Mutations in a nanobody directed at a Microscilla SiaC family protein

The binder covers a mostly helical surface on its target, a SiaC family regulatory phosphoprotein domain-containing protein from Microscilla. On this surface, aromatic side chains lie among polar and charged ones, many of them acidic. Nothing here is measured experimentally; all structures and binding effects are computational predictions.

Target sequence: MDSLLIKREKYTPYVSFDVNTRVFNIEGESYSDDSDTFYQPITKWLKSYLATNKKSVTLNFKLKYFNTRSSRAFFEILELLEEHVIHKNTKVIVNWYTNVKDVDIIEDGENYKDSFDHLSFNILSQHLV

Starting nanobody sequence: QVQLVESGGGVVQTGDSLMLSCTVSGHSLSRYPAGWFRQTPRKQREFVAAISKRSDKTIYGNSVKGRFTVSRDNAKNMVYLRMNSLKPEDTAVYFCAVFVIMRGRPPRPEDALYWGQGTQVTVSS

In silico complex, binder last:
Amino acid sequence: MDSLLIKREKYTPYVSFDVNTRVFNIEGESYSDDSDTFYQPITKWLKSYLATNKKSVTLNFKLKYFNTRSSRAFFEILELLEEHVIHKNTKVIVNWYTNVKDVDIIEDGENYKDSFDHLSFNILSQHLV
Amino acid sequence: QVQLVESGGGVVQTGDSLMLSCTVSGHSLSRYPAGWFRQTPRKQREFVAAISKRSDKTIYGNSVKGRFTVSRDNAKNMVYLRMNSLKPEDTAVYFCAVFVIMRGRPPRPEDALYWGQGTQVTVSS
């Protein structure tokens, strides 16, 4: 199946789910009022991909800001990945990139990490260059 | 499909204690922060209490702090609210909720992922 690529827009993040490298990225800001419409095709794509995938996947979150609707979508994505780990005996690595000063984003990452015991969830705090 | 069912509501007198329970089914409770809201007929849902997934953080609304205790039993998929020193002002429908994330501040109703149907608590003078 083809890789998923969505360009960054004013209210929605850049999304790149590359089937060749198995590195998936969600990057930028996510605060659209219609986030369900934005994320529905992403979760649909992911369900299709995971139905036949048997290899490791890495998901990178590089978010500066997101609203409550987006947080629900991220939770669904992580649920799909955790179910994949459990039922397919695969490895999924999740990297939650943060700025060391962004207390809210760090706390959000800790919340997701605590929700998903079967994901290798890493909170990666970066110092500014 | 996640379902939340509250129980333990009823009619009590001022000064009494009451314990509410919330049974979570369809998914493991251990994956969610959880909490309680309450609503009177003419008001928005008021935050009551919330507890983190591992029970290491709790948050209480100002009107219930010191009187109510939120707890959870992840092995039984249960969330609890112990209400002590009940007042007529505590009369409301109490709703169990689970959240996607919990920060160090009270969650808003819009932060809830799933809601229970509610249980009535009535505190008589």

Residues are numbered sequentially along each chain, without an antibody numbering scheme. At the outset, the binder's CDR1 loop lies against target Phe75, Glu79 and Glu82, while CDR2 reaches target Asp114, Ser115 and Asp117. CDR3 spans two helical stretches, one bearing target Thr68, Arg72 and Phe75 and the other running from Asp104 through Tyr112. Each step mutates the baseline, meaning the best design so far, and is compared with it.

Step 1. Here Y32M in CDR1 and R103N in CDR3 are examined together. Predicted binding is diminished, and the baseline stays. Binder Tyr32 packs against target Phe75, while binder Arg103 rests on target Asp104 and Glu107 and forms salt bridges with Asp104 and Asp108. The variant cannot be placed reliably on the target. Losing the aromatic ring, the positive charge or both could be responsible.

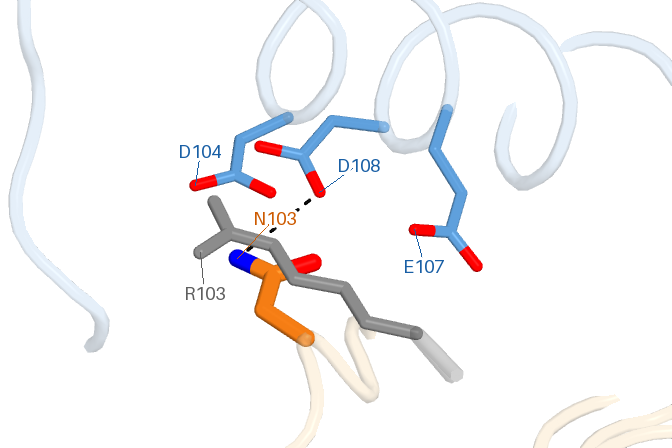
R103N near target Asp104, Glu107 and Asp108, with the old side chain gray, the new one orange and target residues blue. In every panel, a dashed line is a polar contact in that particular model; a bond that most other predictions lack is treated as absent in the text.

Step 2. Incorporating L113N in CDR3 is predicted to boost affinity, and the mutation enters the baseline. Binder Leu113 packs against target Arg72 and Phe75, whereas asparagine hydrogen-bonds to the backbone of target Thr68. The gain comes even though binder Arg31 loses its salt bridge to target Glu79 and binder Val100 leaves target Tyr112. A group capable of hydrogen bonding may suit this partly polar site better than plain hydrocarbon.

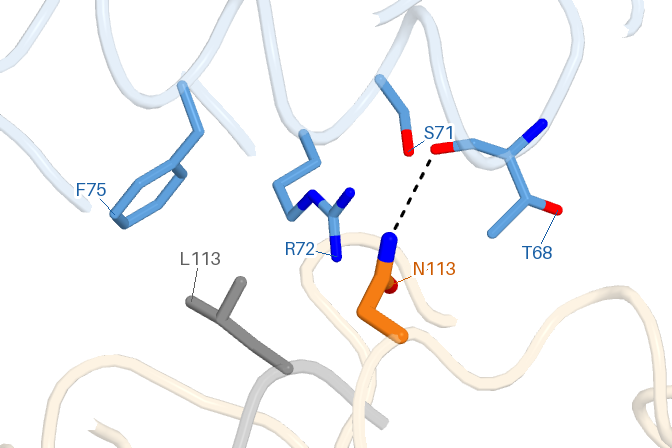
L113N with target Thr68, Ser71, Arg72 and Phe75.

Step 3. The G104R form of the binder is expected to grip the target about as tightly as the baseline, which is retained. Binder Gly104, in CDR3, makes a backbone hydrogen bond to target Glu107. Arginine only grazes that glutamate, so the added positive charge apparently finds little use despite its acidic neighbor.

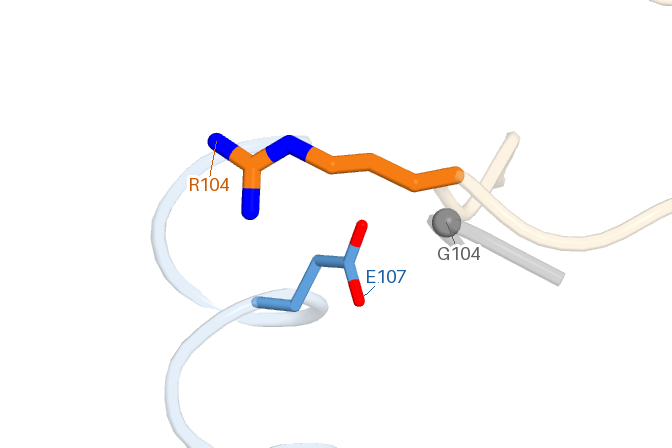
G104R beside target Glu107.

Step 4. It seems that P33A in CDR1 and V100R in CDR3, when placed in the baseline, are highly unfavorable to predicted binding; neither is kept. Binder Pro33 has no persistent target contact, while binder Val100 sits against target Ser71 and Phe75. No dependable bound arrangement emerges for the variant. A long, charged arginine may fit poorly in the valine's place near target Arg72, but the proline's removal could also contribute.

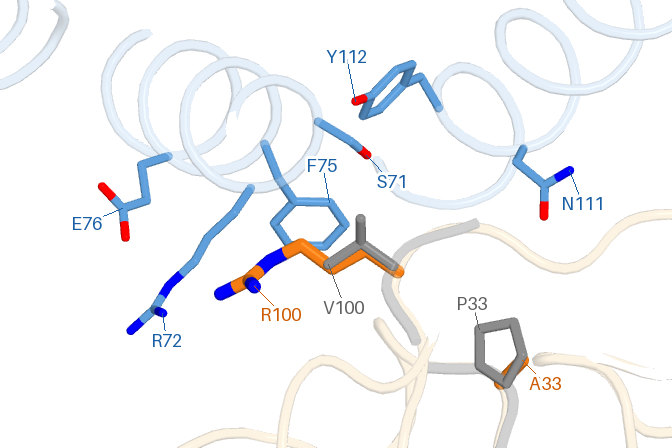
V100R and P33A with target Ser71, Arg72, Phe75, Glu76, Asn111 and Tyr112.

Step 5. Here N113Y is examined. Computed binding is essentially unaffected, so asparagine remains. The hydrogen bond from binder Asn113 to the target Thr68 backbone gives way to tyrosine packing on target Arg72. The backbones of binder Glu110 and Ala112 gain hydrogen bonds to Arg72, and binder Arg31 recovers target Glu79. These gains may offset the lost bond, suggesting that position 113 can serve in more than one way.

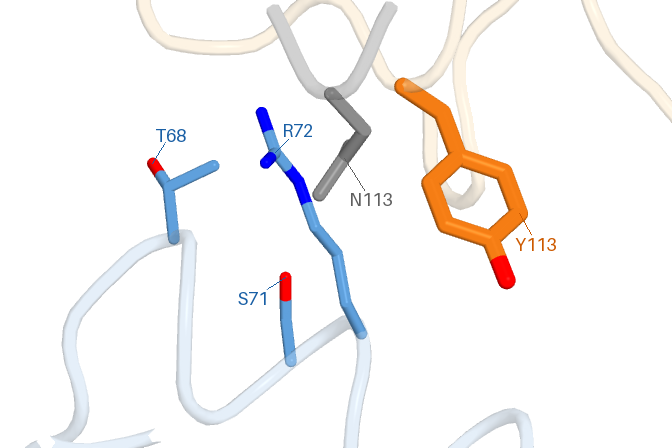
N113Y with target Thr68, Ser71 and Arg72.

Step 6. Incorporating R103V is predicted to reduce affinity sharply, and the baseline stands. Valine has neither the reach nor the charge with which binder Arg103 engages target Asp104, Glu107 and Asp108, and the modelled complex becomes uncertain. Because this mutation is made alone, it points to the arginine as an anchor on the acidic patch, consistent with step 1.

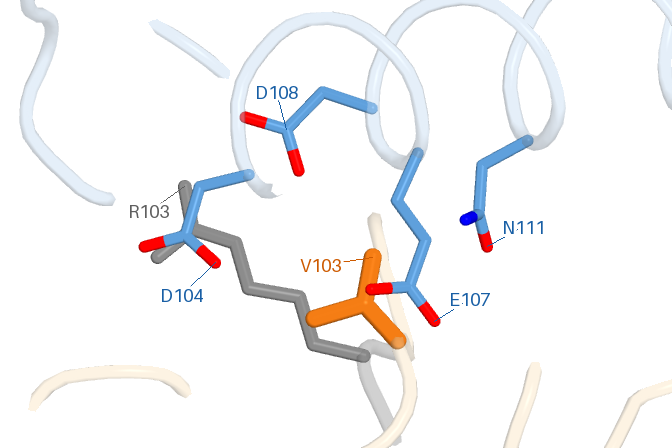
R103V, with the variant laid onto the earlier design's pose, near target Asp104, Glu107, Asp108 and Asn111.

Step 7. The I101Y form is expected to grip the target far less tightly and is set aside. Binder Ile101, in CDR3, nestles among target Phe66, Asp108, Asn111 and Tyr112. With tyrosine, no convincing binding position is found. The rigid ring and its hydroxyl are probably too much for a space that accommodates an aliphatic side chain.

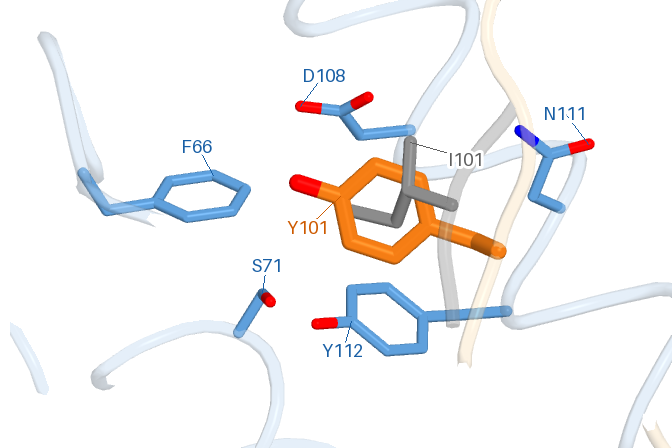
I101Y among target Phe66, Ser71, Asp108, Asn111 and Tyr112.

Step 8. It seems that I101L, when placed in the baseline, is favorable to predicted binding, and it is carried forward. Leucine keeps all of the isoleucine's packing partners and also reaches target Ser71, while binder Lys53 gains packing on target Ser115. The two isomers have the same volume, so moving the branch one carbon outward probably gives a better match to the pocket's shape.

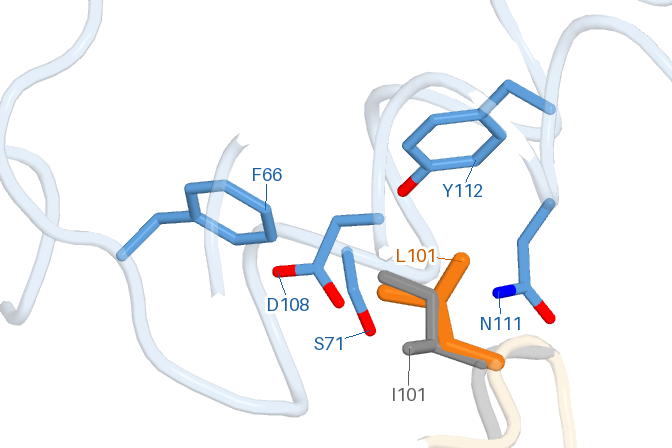
I101L among target Phe66, Ser71, Asp108, Asn111 and Tyr112.

Step 9. Here R54K in CDR2 and G104S in CDR3 are examined together. Predicted binding is enhanced, and both join the baseline. Binder Arg54 forms salt bridges with target Asp114 and Asp117, whereas lysine holds no lasting contact in this model. Binder Ser104 preserves the glycine's backbone hydrogen bond to target Glu107 and adds another through its hydroxyl. That bond could contribute, but neither mutation is isolated, so neither can take the credit.

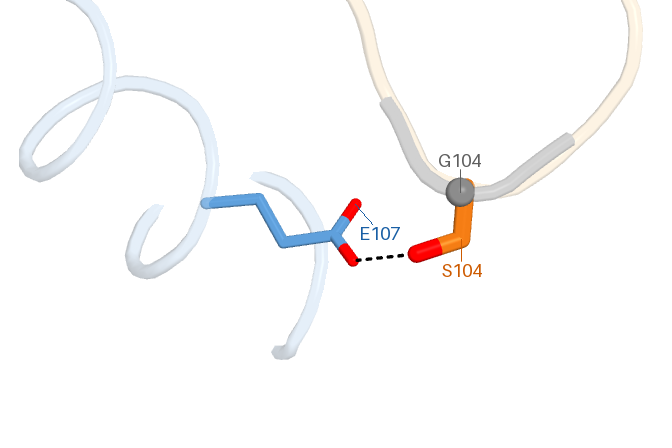
G104S beside target Glu107.

Step 10. Incorporating P33L is predicted to lower affinity greatly, so proline stays. Either residue merely brushes target Asn111, and the differences appear elsewhere. Binder Met102 loses its backbone hydrogen bond to Asn111, and binder Arg103 abandons target Asp104 for Phe66, although binder His27 gains a hydrogen bond to target Glu79. The proline may therefore act indirectly, supporting the loop geometry that positions CDR3.

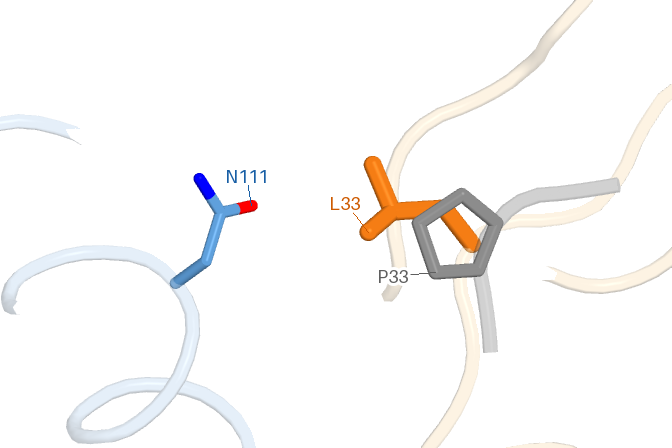
P33L near target Asn111.

Step 11. The V100A form is expected to hold the target far less tightly and is not adopted. Alanine lacks the branching methyl groups with which binder Val100 meets target Ser71 and Phe75, and the variant has no well-defined placement. Trimming the side chain probably leaves a gap in this hydrophobic contact.

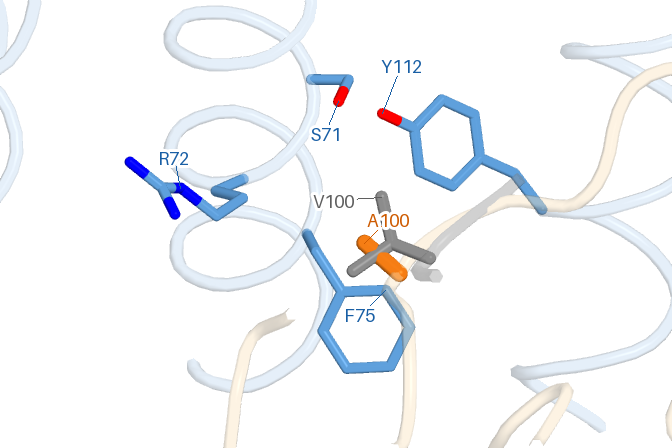
V100A with target Ser71, Arg72, Phe75 and Tyr112.

Step 12. It seems that L101F is strongly unfavorable to computed binding, leaving the baseline unchanged. Phenylalanine keeps most of the leucine's partners but loses target Phe66. Binder Lys53 and Asn113 also lose hydrogen bonds to the backbones of target Asn111 and Thr68, respectively, and new contacts at target Thr68 and Glu79 do not compensate. Together with step 7, this suggests that an aromatic ring fits the pocket poorly even without a hydroxyl.

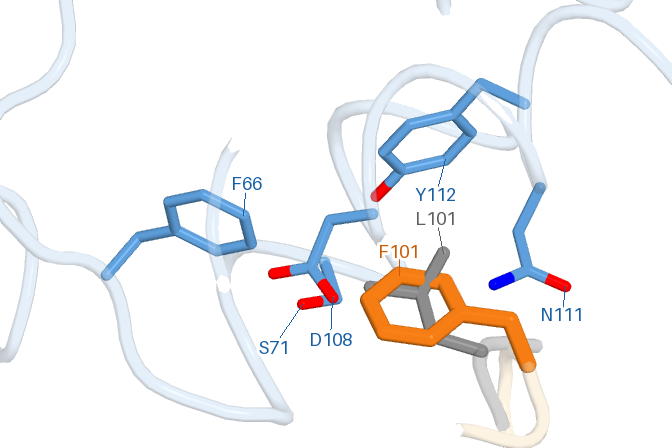
L101F among target Phe66, Ser71, Asp108, Asn111 and Tyr112.

Step 13. Here K53V in CDR2 is examined. Predicted binding is enhanced, and valine enters the baseline. Binder Lys53 hydrogen-bonds to target Ser115 and the Asn111 backbone and packs against Asp114; valine retains only the packing. Binder Glu110 and Asn113 lose hydrogen bonds to target Thr68, but binder Arg31 gains salt bridges with target Glu79 and Glu83 and packs on Ser115. The shorter side chain may let CDR1 settle more closely against the target.

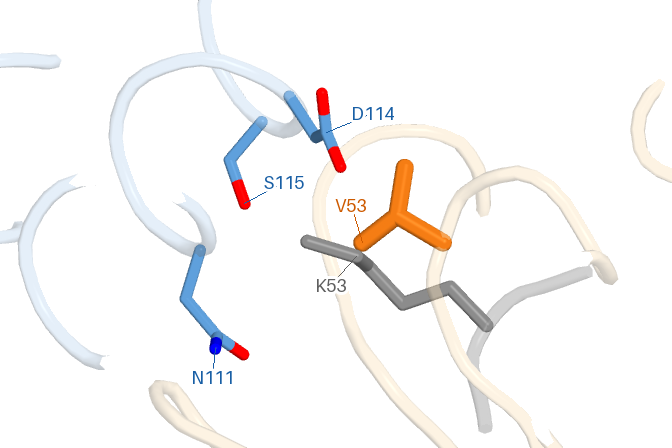
K53V with target Asn111, Asp114 and Ser115.

Step 14. Incorporating V100L is predicted to reduce affinity, and valine is retained. Binder Val100 now packs on target Ser71, Arg72 and Phe75, whereas leucine misses Ser71. Neighboring binder Leu101 also loses Ser71, and binder Glu110 loses its backbone hydrogen bond to Arg72. The extra carbon may nudge CDR3 away from the helix. Given the alanine result, this site appears selective for size as well as hydrophobicity.

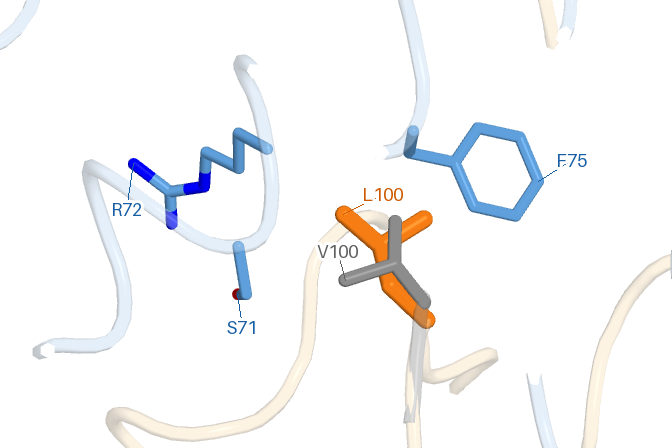
V100L with target Ser71, Arg72 and Phe75.

Step 15. The S104R form is expected to grip the target about as tightly as the baseline, so serine stays. Arginine preserves the backbone hydrogen bond to target Glu107 and replaces the serine's hydroxyl bond with packing and a salt bridge. The exchange appears roughly even, perhaps because a flexible charged group pays for leaving water. As in step 3, arginine brings no clear advantage.

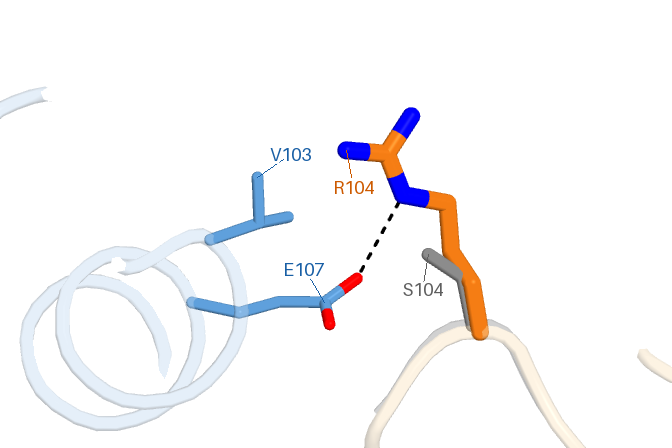
S104R with target Val103 and Glu107.

The best design overall is the one from step 13, carrying K53V, R54K, I101L, G104S and L113N. It is predicted to bind far better than the starting nanobody, and its interface is modelled with confidence. In that model, binder Lys54 does reach target Asp117 with a salt bridge, and binder Asn113 packs on and hydrogen-bonds to target Arg72.

Final nanobody sequence: QVQLVESGGGVVQTGDSLMLSCTVSGHSLSRYPAGWFRQTPRKQREFVAAISVKSDKTIYGNSVKGRFTVSRDNAKNMVYLRMNSLKPEDTAVYFCAVFVLMRSRPPRPEDANYWGQGTQVTVSS

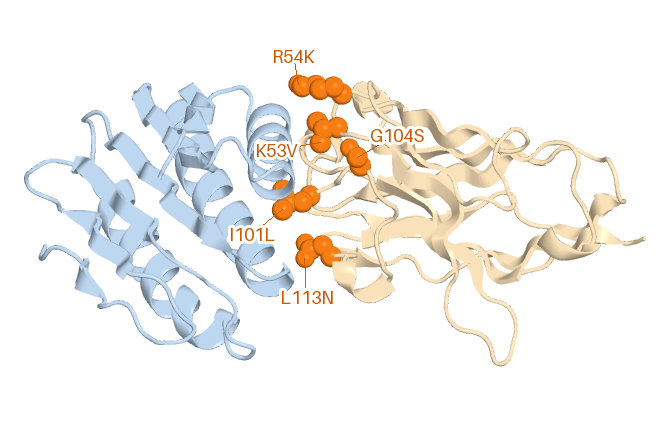
The whole final complex, with the target pale blue, the binder pale orange and the side chains that differ from the start as orange spheres.

Against this target, the predictions favor a closely fitted aliphatic center in CDR3, flanked by positive charges. Binder position 100 prefers valine against target Ser71, Arg72 and Phe75. Position 101 prefers leucine in the pocket lined by target Phe66, Ser71, Asp108, Asn111 and Tyr112. Position 103 calls for arginine facing target Asp104 and Asp108, and Pro33 is worth preserving despite its minimal contact. In CDR1, binder Arg31 meets target Glu79, Glu82 and Glu83, and binder Tyr32 lies on Phe75, though neither is tested alone.

Around this center, the predictions favor valine over lysine at binder position 53 and asparagine over leucine at 113, where tyrosine does about as well as asparagine. Serine and arginine serve similarly at 104, opposite target Glu107. The models disfavor shrinking or enlarging Val100, placing aromatic rings at 101, removing the arginine at 103 and replacing Pro33 with leucine, and they suggest that an added salt bridge need not improve binding.